Designing a minibinder against a DUF4911 protein

The target, a DUF4911 domain-containing protein from Desulfobulbaceae, poses a mixed chemical problem. Its site combines a strand whose backbone offers hydrogen bonds, nonpolar side chains on strands and a helix, and a rim of charges of both signs. A binder has to cover the greasy parts while leaving the polar groups with water or a partner.

Target sequence: MKPNLNTLDQLFLRISEEKFHYLKSILEGYDNFGVLTSCPEKHGVVVLRFSPGLKKEILELLGSLSEVLKKH

Starting binder, 90 residues: SEIEKLEEIVKEAINDPSVKYTSEIYEEDGIIYANLKLISDGKVLEIEIILLNSDPDIIIIIVKTPIKSQKDRDLLYNFIKNLFEGFEKQ

This is the structural model for those sequences.
């Protein structure tokens, strides 16, 4: 078994529907920030699986993007 | 207060009497944090809710416990759905 398969956390965030690909592209520009998917159970909610060691950096990024991401 | 509102939203999001929980809610530097443990079938889901101080419409929910079963996934996702619905009512 690979040693890193159970160390990721999940982050749930509601964003404007049209911002999914925008946020996904930004996250892919950073090394190892994680994988963004949509949450099928709740419309407009996205899920980021990420390494706990990057939590602070990810929260800072999301905070800086909050106005762009929020539903209007 | 915002802490009291969050406490009520969390309580209402847990709509299954078989699920017990503990919560610690506090504010630091204008950011509200809630550290929750949801307890079902002897298993604990650890959840952190973060309300960013610059924009209350941005709510971040972090799940620290790996989800290993469909039952745990259903519990988590029902809680997440109810939680966001509770914020929408505010």
């Amino acid at each position: 078994m690979k040693p890193n398969l159970n160390t990721l956390d999940q982050l749930f965030l509601r964003i404007s529907e049209e911002k999914f690909h925008y946020l996904k592209s930004i996250l892919e520009g950073y090394d190892n920030f994680g994988v963004l998917t949509s949450c099928p159970e709740k419309h407009g909610v996205v899920v980021l699986r990420f390494s706990p060691g990057l939590k602070k950096e990810i929260l800072e990024l999301l905070g800086s993007l909050s106005e762009v991401l929020k539903k209007h | 207060s915002e802490i009291e509102k969050l406490e009520e939203i969390v309580k209402e999001a847990i709509n299954d009497p078989s699920v017990k929980y503990t919560s610690e809610i506090y504010e630091e530097d204008g950011i509200i944090y809630a550290n929750l443990k949801l307890i079902s079938d002897g298993k604990v889901l650890e959840i952190e809710i973060i309300l960013l101080n610059s924009d209350p419409d941005i709510i971040i929910i972090i799940v620290k416990t790996p989800i290993k079963s469909q039952k745990d996934r259903d519990l988590l996702y029902n809680f997440i759905k109810n939680l966001f619905e509770g914020f929408e009512k505010q």

All structures and effects on binding here are computed predictions, not laboratory measurements. Every substitution is in the binder, and each step is made on, and compared with, the best design so far.

1. Q: Glu85, on the binder's second helix, only grazes target Lys42. What does Glu85→Asn do?

A: Computed binding is about unchanged, and Glu85 stays. Asn85 hydrogen-bonds to Lys42, but an exposed bond competes with water and may be worth little.

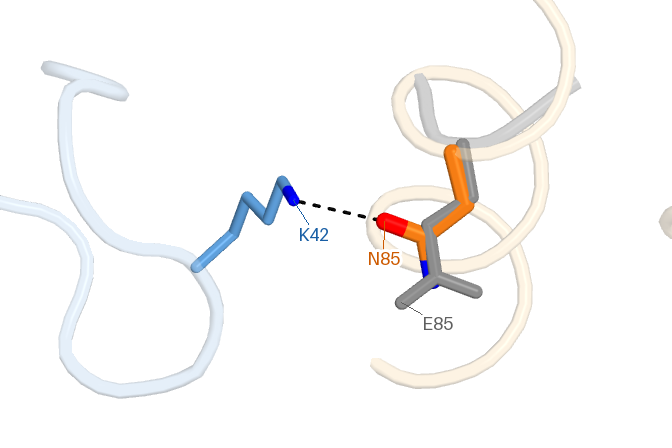
Glu85→Asn beside target Lys42, with the old side chain gray, the new one orange and target residues blue, as in all close-ups. The close-ups each come from a single predicted structure, whose polar contacts are dashed; the text counts only contacts that most of the models share.

2. Q: What follows from Glu48→Asn, Asp57→Ser, Ile61→Lys and Tyr77→Phe? In that order, the old residues form a salt bridge with target Lys55, rest on Lys70, pair backbones with Phe12, and cover Phe12, Cys39 and Glu41.

A: The design comes out far behind in the prediction and is dropped. The binder shifts: Ser57 pairs with the backbone of target Arg14, Asn48 has no steady partner, and Phe77 keeps only Phe12. Lys61 sits by target Leu11 and the like-charged Lys55. Disturbed strand pairing is a plausible cause, though no substitution is isolated.

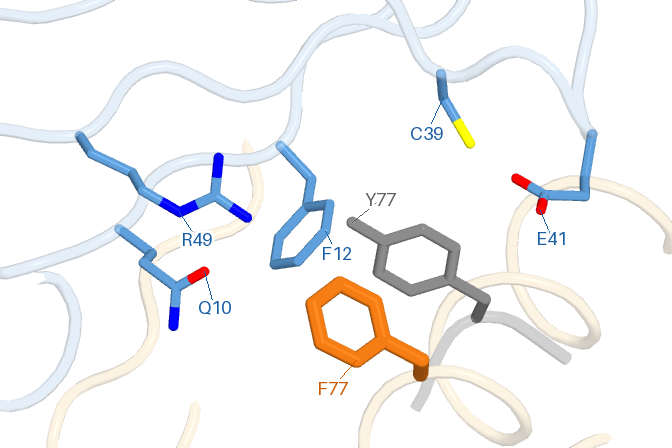
Tyr77→Phe with target Phe12, Cys39 and Glu41.

3. Q: How does Glu85→Arg fare, at the position that brushes target Lys42?

A: Computed binding falls sharply, and the model cannot place the binder confidently. Glu85 is retained. Since neutral asparagine is tolerated, the likely trouble is a positive charge near Lys42.

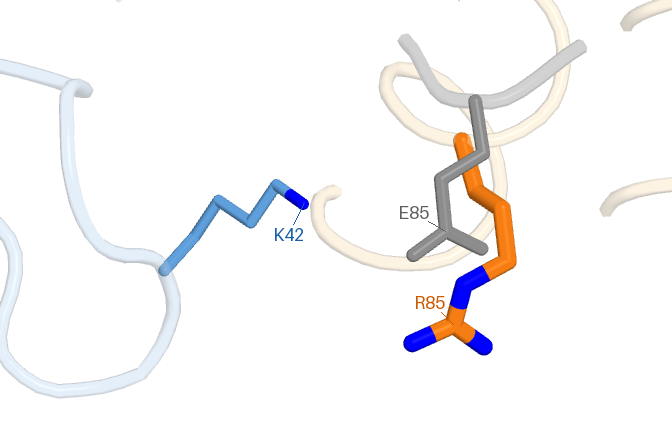
Glu85→Arg beside target Lys42.

4. Q: Ile58, on the binder's fourth strand, lies against target Ser66 and Lys70, while Arg73 forms a salt bridge with target Glu41. What about Ile58→Asp with Arg73→Phe?

A: The pair is predicted to destabilize the complex greatly and is discarded. No reliable arrangement emerges. Putting charge at a packing position and removing a salt bridge could each be costly.

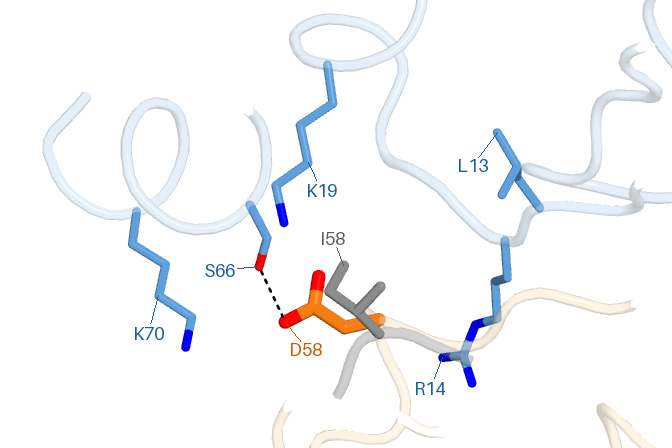
Ile58→Asp with target Leu13, Ser66 and Lys70.

5. Q: What if that same contact with target Ser66 and Lys70 is changed by Ile58→Leu alone?

A: Computed binding goes up, and this becomes the best design so far. Leu58 keeps Ser66 but leaves Lys70, and binder Ile60 now reaches target Leu13. Leucine branches farther from the backbone, which may let the strand settle more closely.

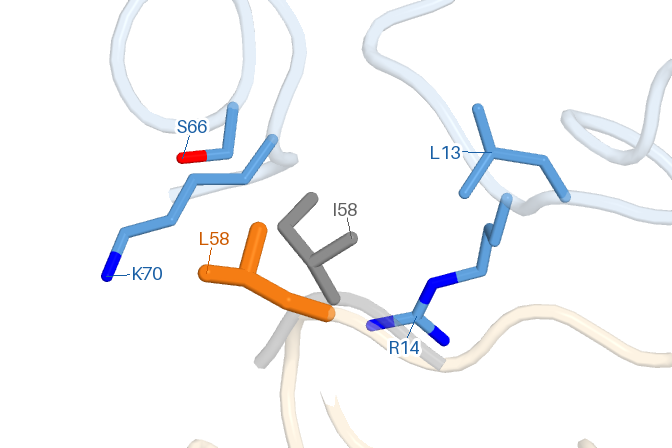
Ile58→Leu with target Leu13, Ser66 and Lys70.

6. Q: What comes of Leu52→Glu, Ile60→Val, Phe84→Ala and Glu88→Asn? Leu52 touches target Leu62, and Ile60 touches Leu11, Leu13, Leu59 and Leu62. Phe84 spans target Phe12, Leu13, Arg14, Lys42 and Val45, while Glu88 forms salt bridges with Arg14 and Lys42.

A: This variant falls far behind in the prediction and is set aside. Its position on the target is uncertain. It probably surrenders too much nonpolar surface and charge pairing, but the blame cannot be divided.

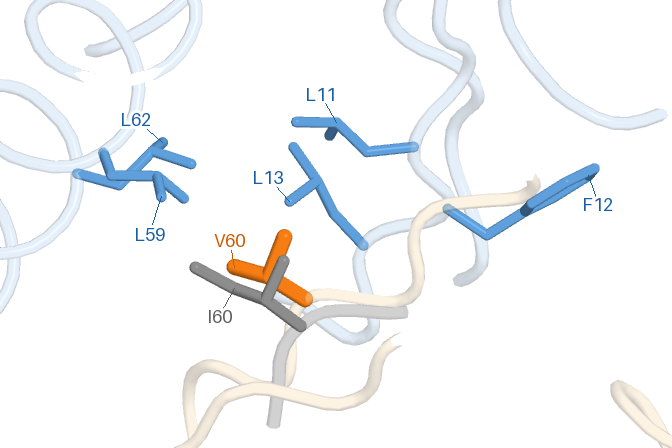
Ile60→Val among target Leu11, Leu13, Leu59 and Leu62.

7. Q: Binder Asn35 has no steady target contact, and Asn53 just brushes target Ser66. What do Asn35→Asp and Asn53→Asp bring?

A: They are predicted to stabilize the complex, and both carry forward. Asp53 packs against and hydrogen-bonds to Ser66, and forms a salt bridge with target Lys70 as binder Asp55 loses its own. These contacts may outweigh the nearby negative charge of target Glu67. Asp35 still has no partner, so Asp53 is the likelier contributor, though it is not tested alone.

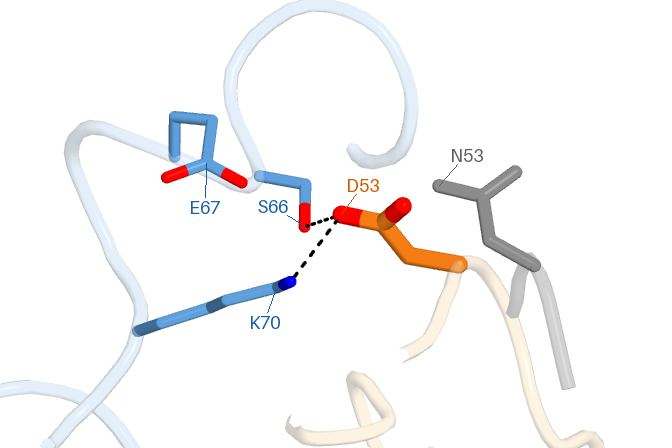
Asn53→Asp with target Ser66, Glu67 and Lys70.

8. Q: Leu52, on the binder's third strand, now only skims target Leu59 and Gly63. What does Leu52→Phe change?

A: The prediction is roughly level, so leucine stays. The ring skims the same pair, suggesting that its extra bulk finds nothing to fill.

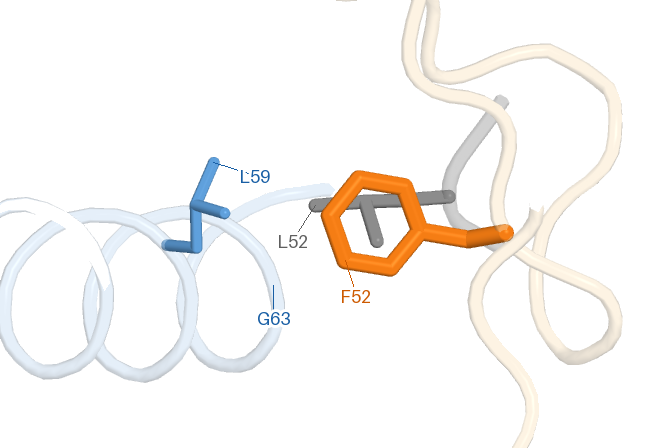
Leu52→Phe near target Leu59 and Gly63.

9. Q: And Leu52→Pro, at the same light contact with target Leu59 and Gly63?

A: Computed binding drops steeply, and proline is not kept. Pro52 makes no steady contact, and binder Ile62 loses target Phe50. Proline lacks a backbone NH and may distort the strand in a way that leucine and phenylalanine do not.

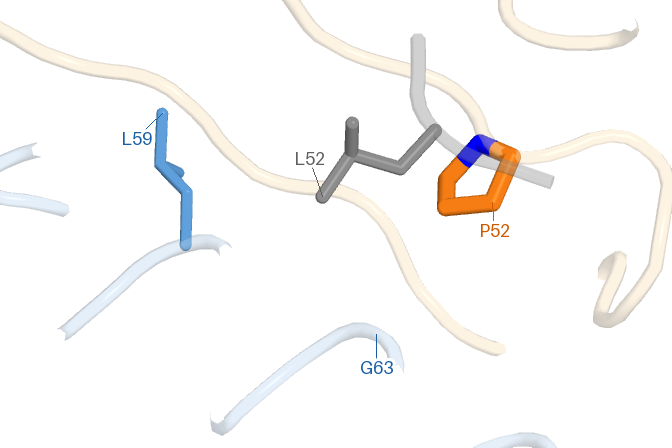
Leu52→Pro near target Leu59 and Gly63.

10. Q: Asp55, in a binder loop, hardly reaches target Lys70, while Leu58 lies against target Leu13, Leu62 and Ser66. How do Asp55→Ile and Leu58→Met fare?

A: They come out far behind in the prediction and are dropped. With no trustworthy model of the complex, contacts give no explanation. Aspartate often supports tight turns, so the loop may suffer.

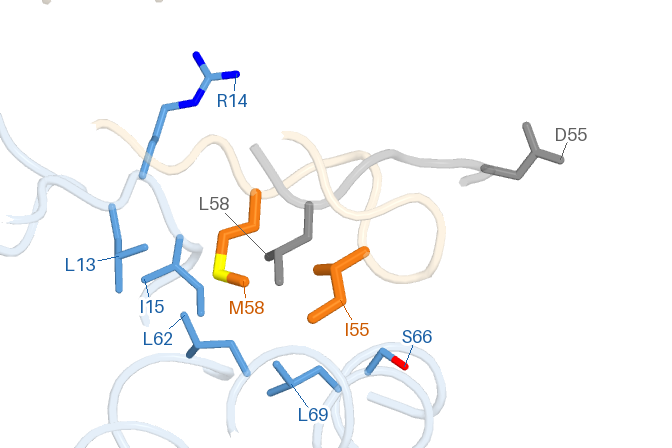
Leu58→Met and Asp55→Ile with target Leu13, Leu62 and Ser66.

11. Q: Glu48 holds a salt bridge with target Lys55, and binder Asp55 grazes target Lys70. What about Glu48→Gln with Asp55→Phe?

A: Computed binding goes down, so neither is adopted. Gln48 makes a hydrogen bond in place of the salt bridge, and Phe55 finds no steady partner. Weaker charge pairing or an exposed ring could be responsible.

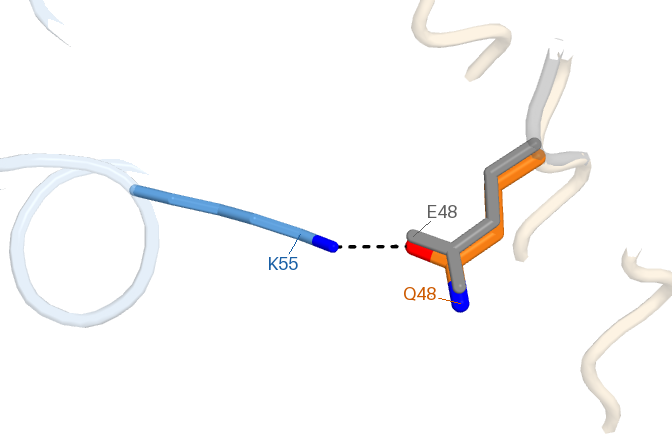
Glu48→Gln beside target Lys55.

12. Q: What happens with Ser18→Glu, Pro56→Ser, Ile59→Trp and Lys64→Arg? Ser18 has no steady contact, and Pro56 rests on target Lys70, with a backbone hydrogen bond. Ile59 grazes target Phe12, Leu13 and Arg14, and Lys64 sits near the like-charged target Lys55.

A: The design comes out ahead in the prediction, and all four join the best design so far. Ser56 lies against target Ser66 and hydrogen-bonds to Glu67, while Arg64 rests on target Asp9. Glu18 has no partner and Trp59 makes only light contact. Binder Leu52 and Ile61 also gain packing. A better-seated loop and less repulsion may both help, but the credit is shared.

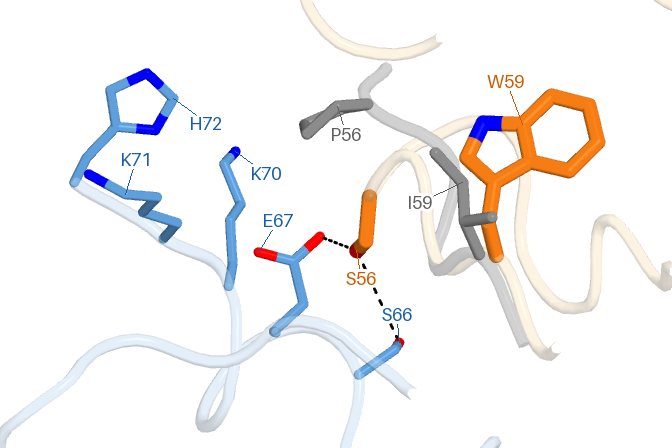
Pro56→Ser and Ile59→Trp with target Ser66, Glu67 and Lys70.

13. Q: What is the effect of Glu48→Asp, Ile60→Val, Ile67→Leu and Lys81→Val? In order, the old residues pair with target Lys55, cover Leu11, Leu13 and Leu59, graze Gln10, and lean on Lys42.

A: Computed binding hardly moves, and the set is not kept. Asp48 preserves the salt bridge and Leu67 still grazes Gln10. Val60 retains only Leu11, while Val81 touches target Glu41 and Lys42. Gains and losses may cancel, and valine at 60 is unlikely to explain step 6 by itself.

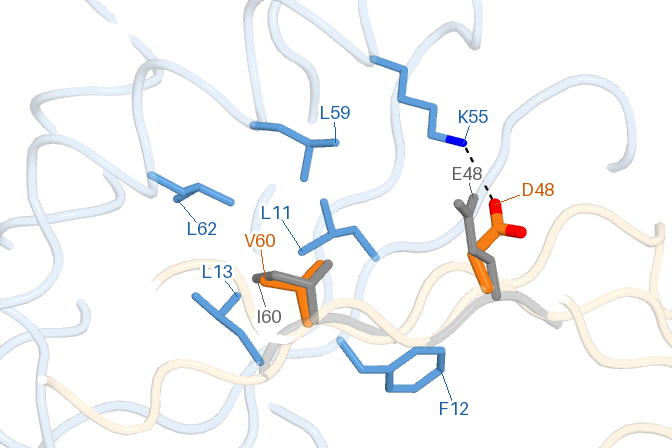
Ile60→Val and Glu48→Asp with target Leu11, Leu13, Lys55 and Leu59.

14. Q: What results from Asp53→Asn, Ile62→Gln, Val63→Tyr and Phe84→Tyr? Asp53 hydrogen-bonds to target Ser66, and Ile62 lies on target Leu11, Phe50 and Lys55. Val63 pairs backbones with target Gln10 and touches Phe12, while Phe84 spans the patch from Phe12 to Val45.

A: The set is predicted to destabilize the complex severely and is discarded. Asn53 loses its hydrogen bond, Gln62 leaves Phe50, and Tyr63 loses the backbone pairing. New hydrogen bonds, from Gln62 to Lys55 and from Tyr84 to the Phe12 backbone, apparently do not compensate.

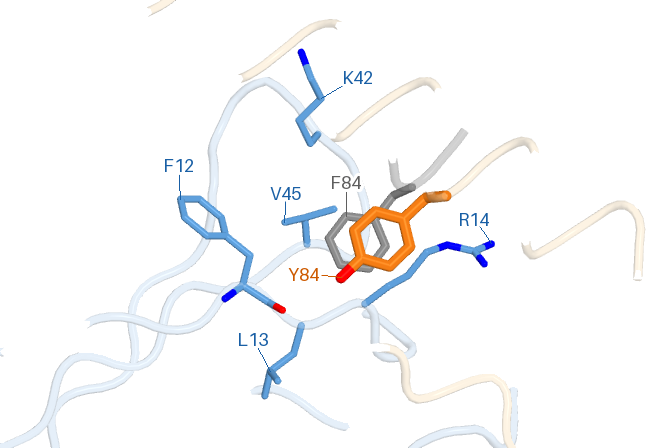
Phe84→Tyr with target Phe12, Leu13, Arg14 and Val45.

15. Q: Leu58 now rests on target Ser66, and Arg64 on target Asp9. What do Leu58→Met and Arg64→Met do?

A: The prediction is essentially a tie, so both old residues remain. Met58 adds target Leu62, and Met64 still touches Asp9. Methionine seems acceptable at 58, which points to Asp55→Ile in step 10, although the surrounding design differs.

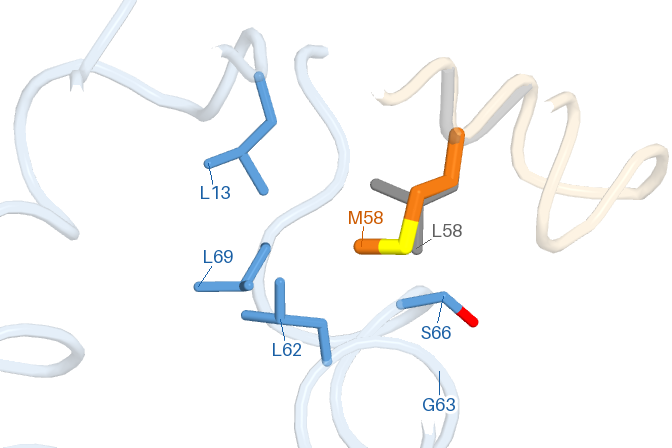
Leu58→Met with target Leu62 and Ser66.

16. Q: How do Ser56→Ile, Phe84→Val, Glu85→Asp and Glu88→Gln fare? Ser56 meets target Ser66 and Glu67, and Phe84 covers its patch around target Phe12. Glu85 brushes target Lys42, and Glu88 pairs with Arg14 and Lys42.

A: Computed binding goes down a long way, and none is retained. The model finds no dependable placement. Losing the ring, a hydrogen-bonding hydroxyl and the charge at 88 could all contribute.

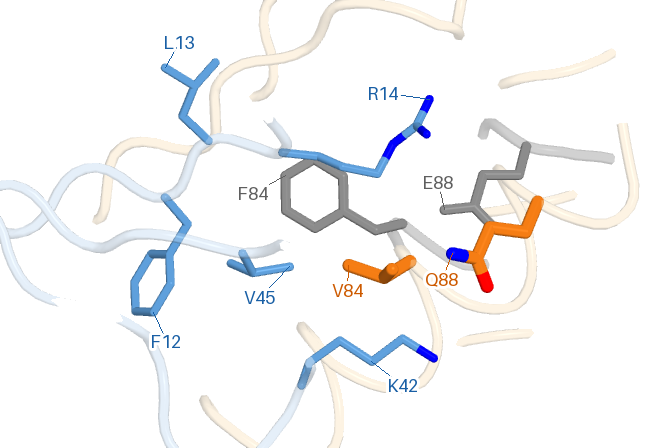
Phe84→Val and Glu88→Gln with target Phe12, Arg14 and Lys42.

17. Q: Phe84 touches target Phe12, Leu13, Arg14, Lys42 and Val45. What does Phe84→Ile do alone?

A: It comes out far behind in the prediction, and phenylalanine stays. Ile84 reaches only Val45, and the distant binder Asp53 loses target Ser66. Nonpolar character seems insufficient without the broad, flat ring. This fits the alanine and valine variants, while the tyrosine variant is confounded by its companions.

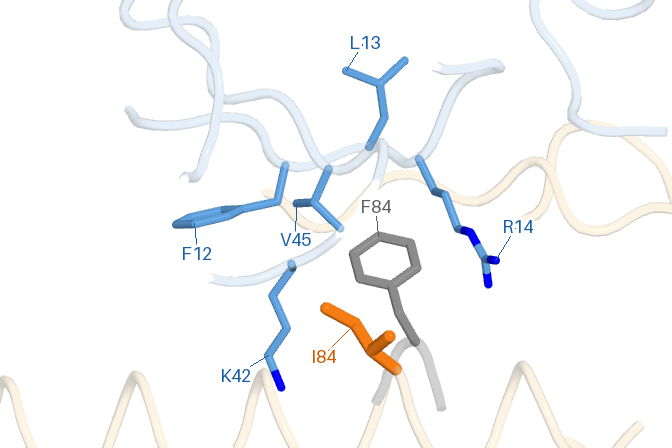
Phe84→Ile with target Phe12, Leu13, Arg14, Lys42 and Val45.

The best design overall comes from step 12. It carries Ser18→Glu, Asn35→Asp, Asn53→Asp, Pro56→Ser, Ile58→Leu, Ile59→Trp and Lys64→Arg, and comes out far ahead of the start in the prediction, with a confidently modelled interface.

Final binder: SEIEKLEEIVKEAINDPEVKYTSEIYEEDGIIYADLKLISDGKVLEIEIILLDSDSDLWIIIVRTPIKSQKDRDLLYNFIKNLFEGFEKQ

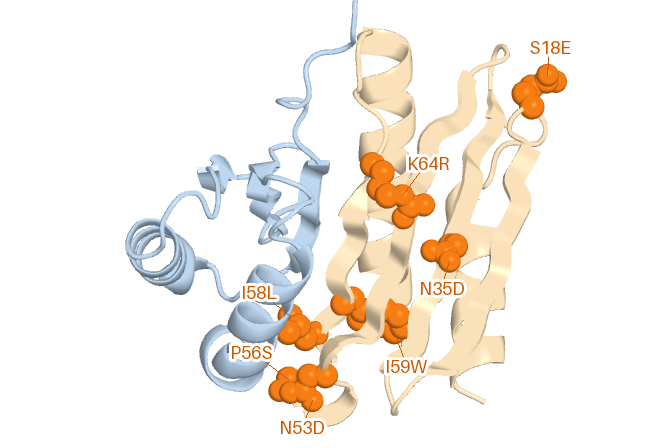
The whole final complex, with the target pale blue, the binder pale orange and side chains that differ from the start as orange spheres.

The predictions favor a binder that extends the target's sheet, with Ile61 and Val63 pairing backbones with target Phe12 and Gln10. Nonpolar side chains at binder positions 50, 52, 60 and 62 cover the target's leucines and Phe50, and leucine is preferred to isoleucine at 58. On the binder's helix, Tyr77, Ile80 and Phe84 gather around target Phe12, with the phenylalanine ring the best-supported requirement.

At the rim, the favored design uses small polar residues, Asp53 and Ser56, against target Ser66 and Glu67. It also keeps opposite charges matched: an acid at 48 for target Lys55, Glu88 for target Arg14 and Lys42, and Arg73 for target Glu41. These preferences rest on grouped substitutions and are less certain.

The predictions argue most directly against isoleucine at 84, proline at 52 and arginine at 85. More tentatively, they disfavor nonpolar residues at loop position 55 and charged or polar ones at strand positions 58, 61 and 62.